Substitutions in a minibinder designed against Lactococcus arsenate reductase

The target is arsenate reductase from Lactococcus.

Target sequence: MIKVYFRGSCGSSRRAFSWFEKYNINVQKYQISKMTRSDLVKLLQLSDEGWKDIIKRPGKSSSEVRDAITYMELLSFNEALDFVLSHPYVLQTPIIIDGNNYLIGYNEDEIRKFLPKEYRRHRLLSE

Starting binder sequence, 66 residues: MSEKDREAKRLFRRLLRRQARGRRLSAQEEDRIFKHVAERYPPDSDEELLRYVELMEEVEREYYAQ

Computed backbone of the complex, before any changes:
Amino acid sequence: MIKVYFRGSCGSSRRAFSWFEKYNINVQKYQISKMTRSDLVKLLQLSDEGWKDIIKRPGKSSSEVRDAITYMELLSFNEALDFVLSHPYVLQTPIIIDGNNYLIGYNEDEIRKFLPKEYRRHRLLSE
Amino acid sequence: MSEKDREAKRLFRRLLRRQARGRRLSAQEEDRIFKHVAERYPPDSDEELLRYVELMEEVEREYYAQ
């Protein structure tokens, strides 16, 4: 089951939803503030660079976001989880999770990994 | 606590002692240890995955209390 964590003000989140609708793929939609501890740990486990892949870039962010990210460097693993869950504004959106697959942000090519094989086969046959 | 959880906790302790050597680990170092333990002893559920987070915290508290 595909989960999409989103922010209403996020254009990339809206593009991801439009893409899933276009291909008739059902997804579970959650506002980013609904991020769960287990999903956050899964994202860290799947990511190559950990928090760097999942949180906003400090150089492209407001001073409030930069200060939060700097503060996170002082935290233990469990404390960082607690902090992010209570400050979801530090997370990039959309966050798309399906089993052992994930995607952060909207990418027209990478999002195709969420297409099921039978769905692609069906589309070709239906013209 | 399951035997798998005990084995995971022992591995957390071993890796922490090897890498930390008395200093505080960075978030990236902690993440790498977590990934290593989860690869060696794969959690069977979200509940067990979160338990591993708690086990790592316990190991850290024990290590730095000495």
């Amino acid at each position: 089951m595909i989960k999409v964590y989103f922010r209403g003000s996020c254009g990339s989140s809206r593009r991801a939803f439009s893409w899933f609708e276009k291909y008739n793929i059902n997804v579970q939609k959650y506002q980013i503030s609904k991020m769960t501890r287990s999903d956050l740990v899964k994202l860290l486990q799947l990511s190559d660079e950990g928090w760097k892949d999942i949180i906003k870039r400090p150089g492209k962010s407001s001073s409030e976001v930069r200060d939060a990210i700097t503060y996170m460097e002082l935290l233990s693993f469990n404390e960082a989880l607690d902090f992010v869950l209570s400050h979801p504004y530090v997370l990039q959106t959309p966050i798309i999770i399906d089993g052992n697959n994930y995607l952060i942000g909207y990418n027209e090519d990478e999002i195709r990994k969420f297409l099921p094989k039978e769905y692609r086969r069906h589309r070709l046959l239906s013209e | 606590m399951s035997e798998k959880d005990r084995e995971a906790k022992r591995l957390f302790r071993r890796l922490l002692r090897r890498q930390a050597r008395g200093r505080r680990l960075s978030a990236q170092e902690e993440d790498r240890i977590f990934k290593h333990v989860a690869e060696r002893y794969p959690p069977d559920s979200d509940e067990e995955l979160l338990r591993y987070v708690e086990l790592m915290e316990e190991v850290e508290r024990e290590y730095y209390a000495q």

All structures and binding outcomes described here are computed predictions, with no experimental measurements behind them.

Following L49A, the target is predicted to be bound less well than by the starting design, which serves as the first reference. The substitution trims a leucine in helix 3 of the binder to a methyl group, reducing the nonpolar surface available for packing. Neither sequence yields a reliable model of the complex, so the loss cannot be traced to a particular contact. The leucine is kept.

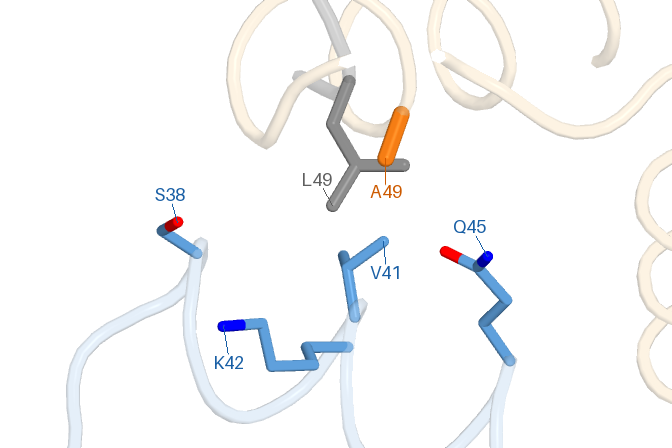
Binder substitution L49A near target S38, V41, K42 and Q45, with the old side chain in gray, the new one in orange and target residues in blue. Only one of the repeated predictions is pictured each time, with dashes for its possible hydrogen bonds; only those that persist from model to model count as bonds in the text.

Following K35T and A38T in helix 2 and E57Y in helix 3, the binder is predicted to bind more weakly. The mutant loses two charges and gains two threonines, whose branched side chains tend to suit helices poorly. Its position on the target is as uncertain as that of the reference, and the three effects cannot be separated. None is retained.

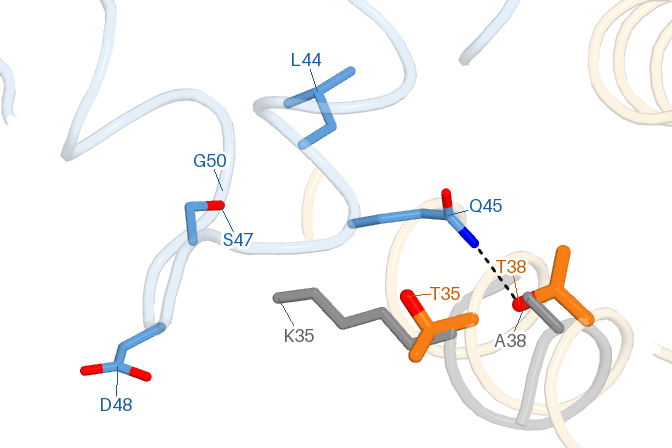
Binder substitutions K35T and A38T near target L44, Q45, S47, D48 and G50.

For K35M alone, the predicted outcome is a loss of affinity. Methionine keeps much of the length and flexibility of this helix 2 lysine but lacks its charged, hydrogen-bonding tip. That tip may therefore matter, although there is no dependable bound structure to identify a partner for it. The reference is unchanged.

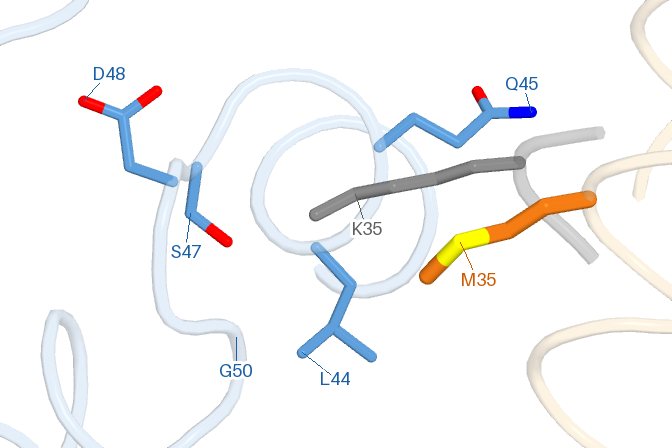
Binder substitution K35M near target L44, Q45, S47, D48 and G50.

With L50E, predicted binding weakens. A nonpolar side chain in helix 3 gives way to a carboxylate, which is costly to bury unless it finds a suitable partner. The binder still has no well-defined placement, so contacts offer no explanation, and the substitution is dropped.

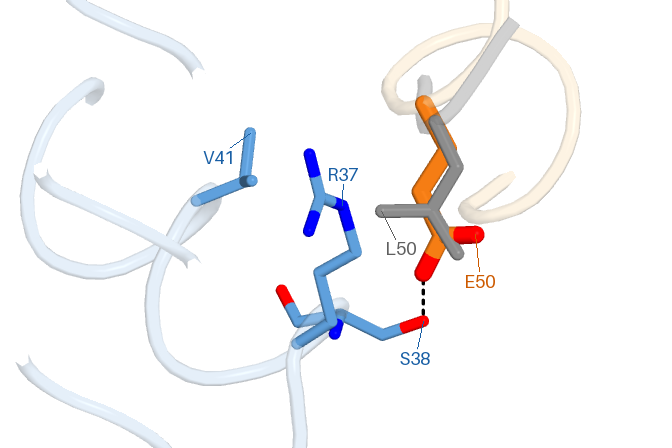
Binder substitution L50E near target R37, S38 and V41.

Were the binder to take on R24E, L49V and V53A, the expected result would be a loss of binding. The first reverses a charge in a loop, and the other two shrink nonpolar side chains in helix 3. The result agrees with that of shortening binder L49 to alanine, but three simultaneous changes and an unresolved complex leave the cause open. The starting design remains the reference.

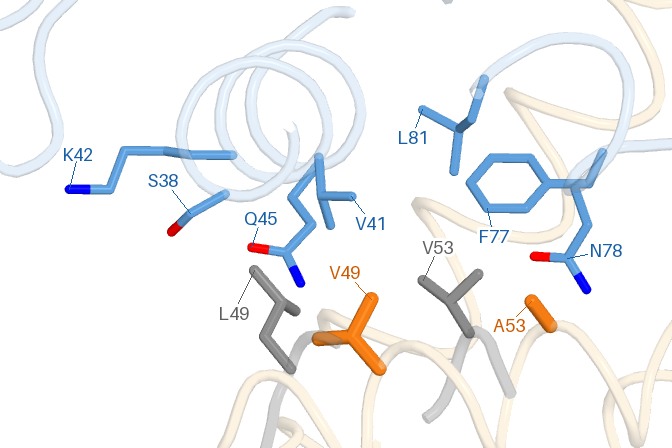
Binder substitutions L49V and V53A near target S38, V41, K42, Q45, F77, N78 and L81.

After D46N, the computed affinity for the target is lower. Asparagine is almost the same size as this helix 3 aspartate, which suggests that the negative charge is useful, whether to the binder's own fold or in meeting the target. The models are too uncertain to distinguish these possibilities. The aspartate stays.

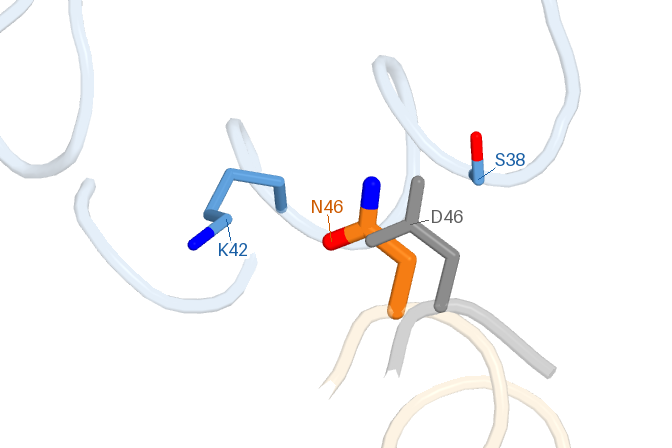
Binder substitution D46N near target S38 and K42.

Following V59A, the target is predicted to be bound better than by the reference. The binder now adopts a well-defined position on the target, yet the new alanine in helix 3 makes no consistent contact with it. The benefit is presumably indirect: alanine favors helices more than valine does, and its smaller size may let the binder's helices settle differently. The V59A mutant becomes the reference.

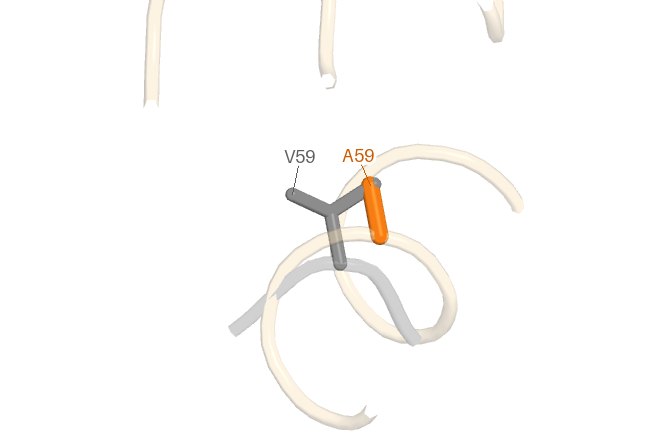
Binder substitution V59A, with no target residue close enough to be drawn.

Following E39D, the binder is predicted to bind about as strongly as before. This helix 2 residue keeps its charge and loses one methylene group. Neither version has a lasting contact with the target, which fits the lack of effect. The substitution is not adopted at this step.

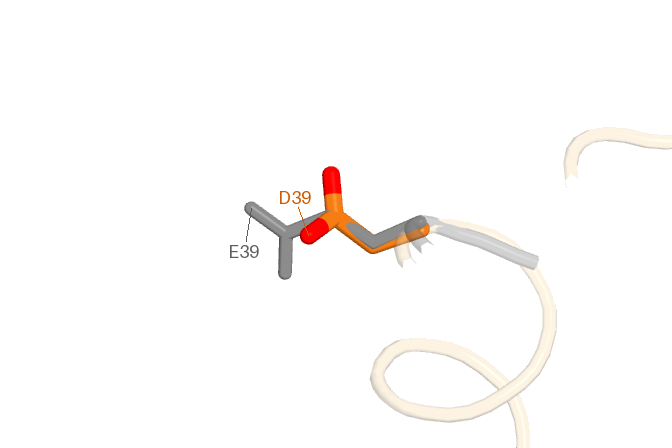
Binder substitution E39D, with no target residue near enough to show.

For D46Y, V53I and E57D together, the predicted outcome is a large loss of affinity. All three helix 3 positions touch the target in the reference. Binder D46 lies against target S38 and forms a salt bridge with target K42, binder V53 rests on target V41 and F77, and binder E57 packs and hydrogen-bonds with target N78. Tyrosine cannot make the salt bridge, whose absence might also account for the D46N result. Isoleucine could crowd the nonpolar contact, and aspartate has a shorter reach than glutamate. The mutant can no longer be placed reliably, so the damage cannot be apportioned, and the set is discarded.

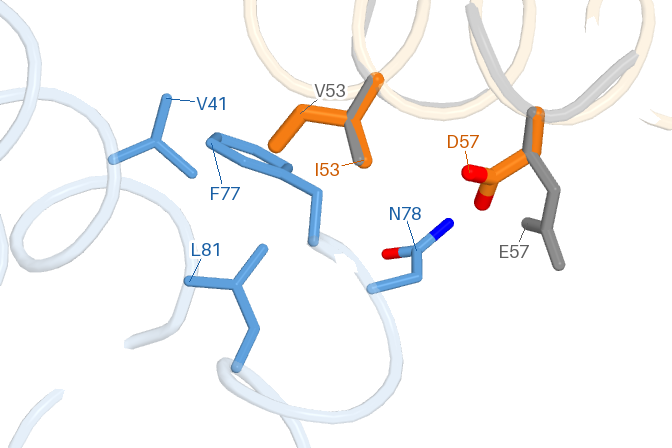
Binder substitutions V53I and E57D, laid onto the pose of the reference, near target V41, F77, N78 and L81.

With L50G, modelled binding weakens. In the reference, this leucine packs against target R37 and S38, whereas the mutant has no clear binding position. Glycine removes the side chain and may also loosen helix 3. Since glutamate was unfavorable here too, a reasonable inference is that the site prefers nonpolar bulk, even though the neighboring target residues are polar. The leucine is retained.

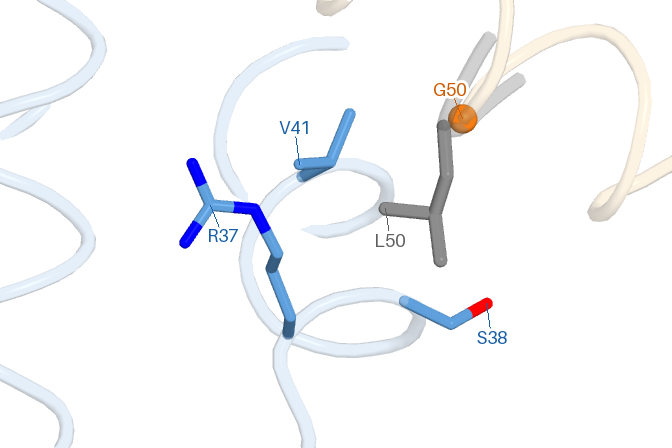
Binder substitution L50G near target R37, S38 and V41.

Were the binder to take on D5L, R32E and D46E, the predicted result would be a large loss of binding. Binder D5 in helix 1 and R32 in helix 2 have no stable target contacts in the reference, while binder D46 meets target S38 and K42. Glutamate preserves the charge at position 46 but moves it outward, possibly spoiling the geometry of the salt bridge. The other two changes could equally disturb the binder's fold or charge balance. The mutant loses its defined placement and is set aside.

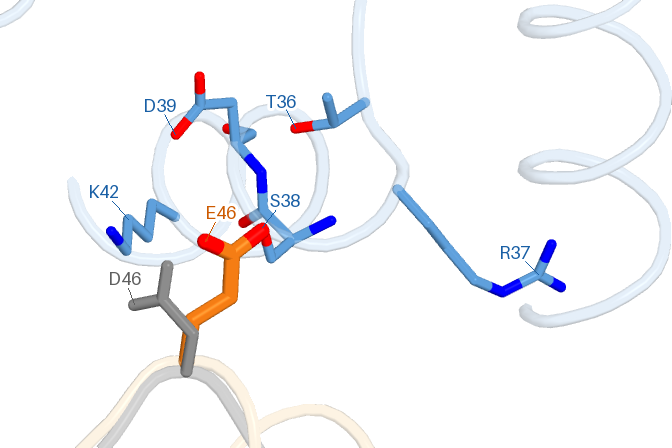
Binder substitution D46E, laid onto the pose of the reference, near target T36, R37, S38, D39 and K42.

After D31G, the predicted affinity for the target is much higher. The helix 2 aspartate only grazes target L44, G50 and F77, and the glycine keeps just a faint contact with F77. The notable changes occur nearby. Binder A27 gains a backbone-to-backbone hydrogen bond with target L75, and binder Q28 now hydrogen-bonds to the backbone of target E49 and packs against target K52. In exchange, binder K35 gives up its hydrogen bond to the backbone of target L44 and its packing on target Q45, and binder D46 leaves target S38. A likely reading is that the carboxylate sits poorly against a largely nonpolar patch, and that removing it lets the start of helix 2 engage the target. This mutant, carrying D31G and V59A, becomes the reference.

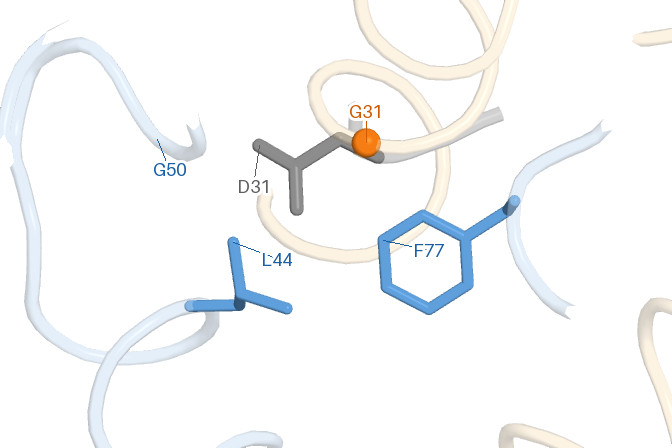
Binder substitution D31G near target L44, G50 and F77.

Following E39D, M56L and E57D, the target is expected to be bound better than by the reference. Binder D39 in helix 2 brushes target Q45, a contact that the glutamate lacks. In helix 3, L56 packs on target F77 as the methionine does, and D57 preserves the packing on target N78. Binder A27 moves its backbone hydrogen bond from target L75 to E73 and also packs there. Binder Q28 adds a hydrogen bond to the backbone of target K52, while binder K35 loses one to the backbone of target L46.

Leucine, being less flexible than methionine, may fit the aromatic ring at a lower cost, but no mutant isolates it. E39D alone was neutral in an earlier reference, and E57D, previously part of an unfavorable set, is evidently acceptable in this one. All three are carried into the new reference.

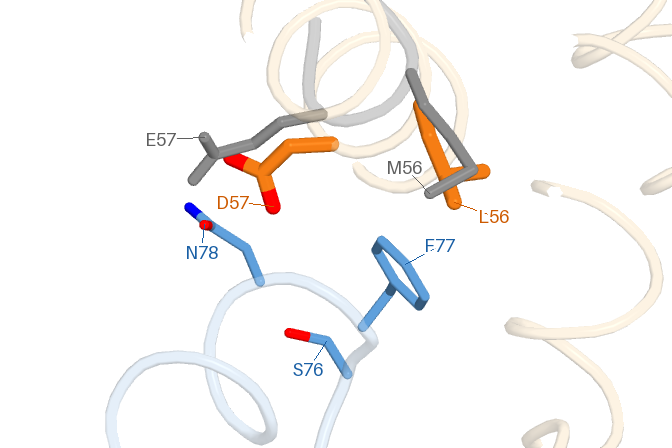
Binder substitutions E57D and M56L near target S76, F77 and N78.

Following S26T, the binder is predicted to bind about as strongly as the reference. Serine and threonine both make only glancing contact with target E73 from the loop preceding helix 2. The hydroxyl is conserved and the added methyl appears to find little to pack against. The serine is kept.

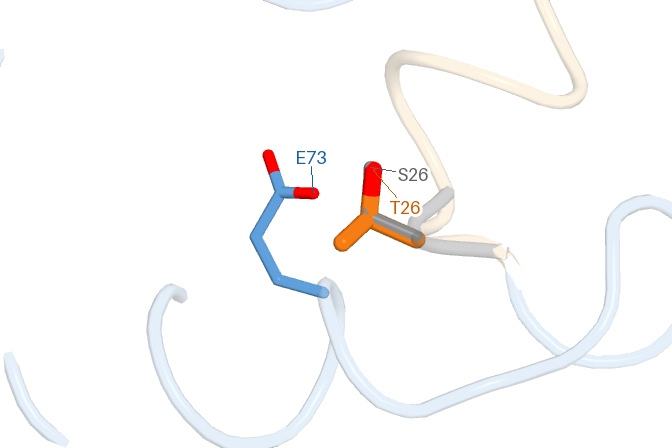
Binder substitution S26T beside target E73.

For K35E, the predicted outcome is a large drop in affinity. The lysine hydrogen-bonds to the backbone of target Q45 and packs on target S47 and D48, whereas the glutamate only skims target L44, Q45 and S47. Binder A27 shifts from target E73 back to L75, and binder Q28 loses its bond to the backbone of target K52. A regained salt bridge between binder D46 and target K42 does not compensate. Glutamate cannot donate a hydrogen bond to a backbone carbonyl, and it brings negative charge toward the acidic target loop containing D48 and E49. A preference for a positively charged donor would also fit the earlier methionine and threonine mutants. The lysine stays.

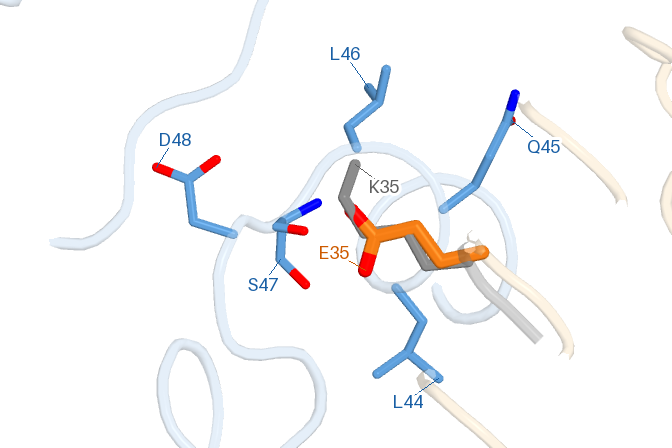
Binder substitution K35E near target L44, Q45, L46, S47 and D48.

With F34N, computed binding weakens. The helix 2 phenylalanine spans target V41, Q45 and F77. Asparagine still touches F77 and makes a hydrogen bond with Q45, but no longer reaches V41. Binder A27 again moves from target E73 to L75, and binder Q28 releases the backbone of target K52, while binder K35 and D46 pick up packing on target Q45 and S38, respectively. The new hydrogen bond apparently does not make up for the nonpolar surface covered by the ring, and the substitution is not kept.

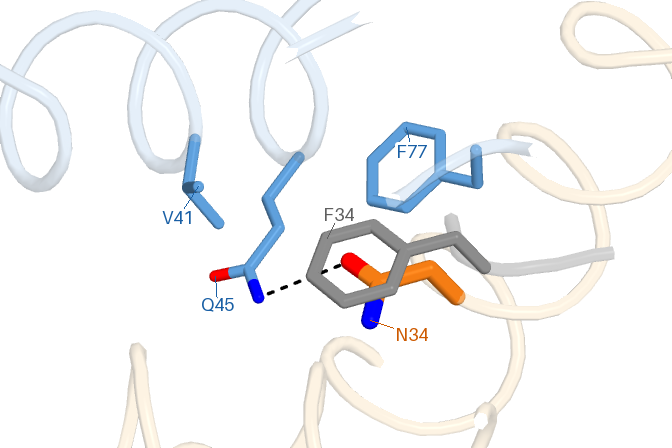
Binder substitution F34N near target V41, Q45 and F77.

Were the binder to take on A27L, F34M and V53N, the expected result would be a severe loss of binding. In the reference, binder A27 lies close enough to target E73 for their backbones to hydrogen-bond, so leucine may be too large there. Binder F34 and V53 both cover target V41 and F77, with V53 also reaching target L81. Methionine removes the aromatic ring from this cluster, and asparagine introduces a polar amide. The mutant has no reliable bound structure, and any of the three could be responsible. The reference is unchanged.

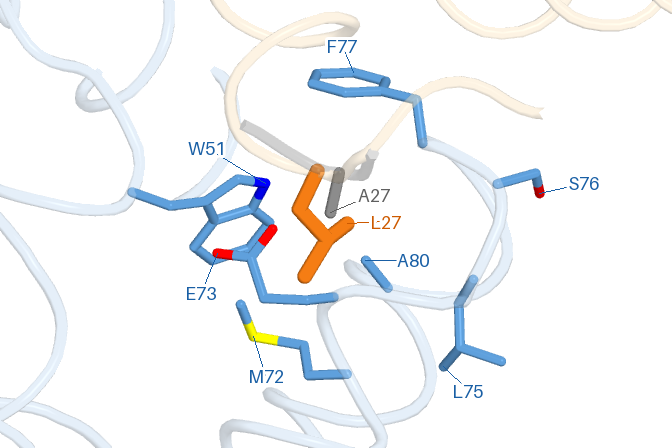
Binder substitution A27L, laid onto the pose of the reference, near target W51, M72, E73, L75, S76, F77 and A80.

After Q28H, the predicted affinity for the target is about the same. Histidine gives up the hydrogen bonds that this helix 2 glutamine makes to the backbone of target E49 and K52. It still packs on target K52, and its own backbone still bonds to target E73. The glutamine's side-chain bonds thus seem to add little net benefit, perhaps because water can replace them. The reference stands.

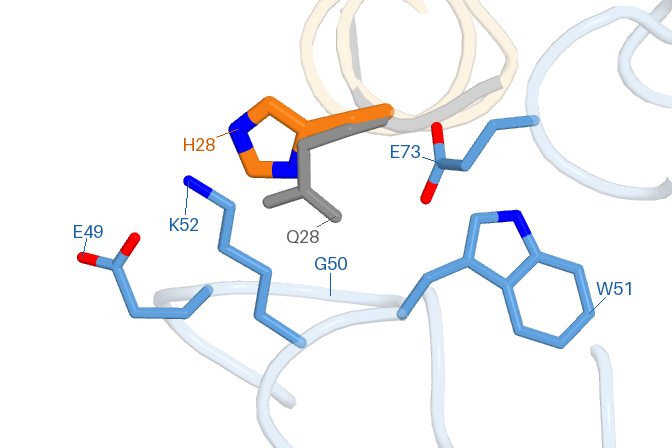
Binder substitution Q28H near target E49, G50, W51, K52 and E73.

Following Q28Y, the target is predicted to be bound about as well as by the reference. Tyrosine replaces the glutamine's hydrogen bonds with one to the backbone of target I69, and packs against target W51, K52, I55, M72 and E73. Binder S26 now packs on target E73 and binder R32 forms a salt bridge with target E49, while binder A27 trades its contacts with target E73 for a backbone bond to L75. The gains and losses may simply offset each other, so a broader footprint need not mean tighter predicted binding. The glutamine is retained.

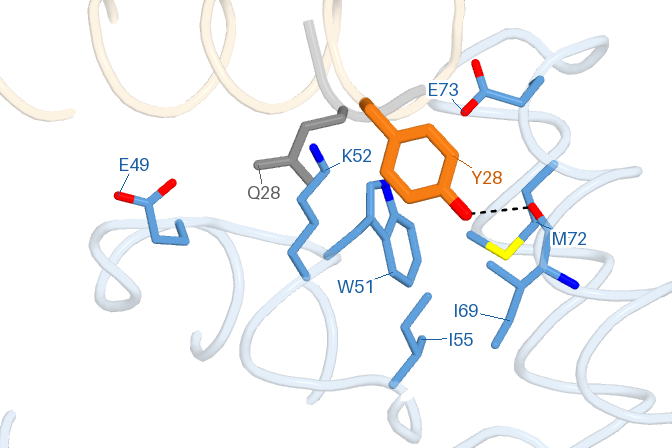
Binder substitution Q28Y near target E49, W51, K52, I55, I69, M72 and E73.

The best design overall carries D31G, E39D, M56L, E57D and V59A. It is predicted to bind far better than the starting design, and its interface is modelled with confidence.

Final binder sequence: MSEKDREAKRLFRRLLRRQARGRRLSAQEEGRIFKHVADRYPPDSDEELLRYVELLDEAEREYYAQ

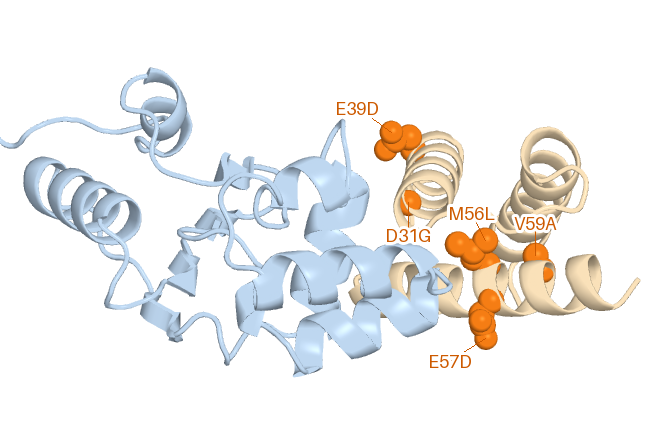
The whole final complex, with the target in pale blue, the binder in pale orange and the side chains that differ from the start as orange spheres.

For this target, the predictions favor a binder that covers the nonpolar patch of target V41, F77 and L81 with nonpolar side chains from two helices. In this scaffold that means an aromatic ring at position 34, valine at 53 and leucines at 49, 50 and 56, with binder L49 and L50 extending the packing toward target R37, S38, K42 and Q45. Single substitutions support the choices at 34, 49 and 50, whereas 53 and 56 were varied only in combination. Around this core, binder A38 rests on target Q45 and binder D57 on target N78. Binder E30, which was never varied, packs on target S76 and F77 and hydrogen-bonds to the F77 backbone.

The predictions also favor glycine over aspartate at binder position 31, and lysine at 35 facing the backbone of target Q45 and the acidic loop beyond it. Alanine at 27 is compatible with close backbone pairing to target E73, and alanine at 59 appears to help indirectly. Position 28 accepts glutamine, histidine or tyrosine, and positions 26 and 39 tolerate conservative changes. Aspartate is the safest choice at 46, although its salt bridge is absent from the final interface. The changes to avoid are an acidic side chain at 31 or 35, and smaller or polar replacements for the nonpolar residues at 34, 49 and 50.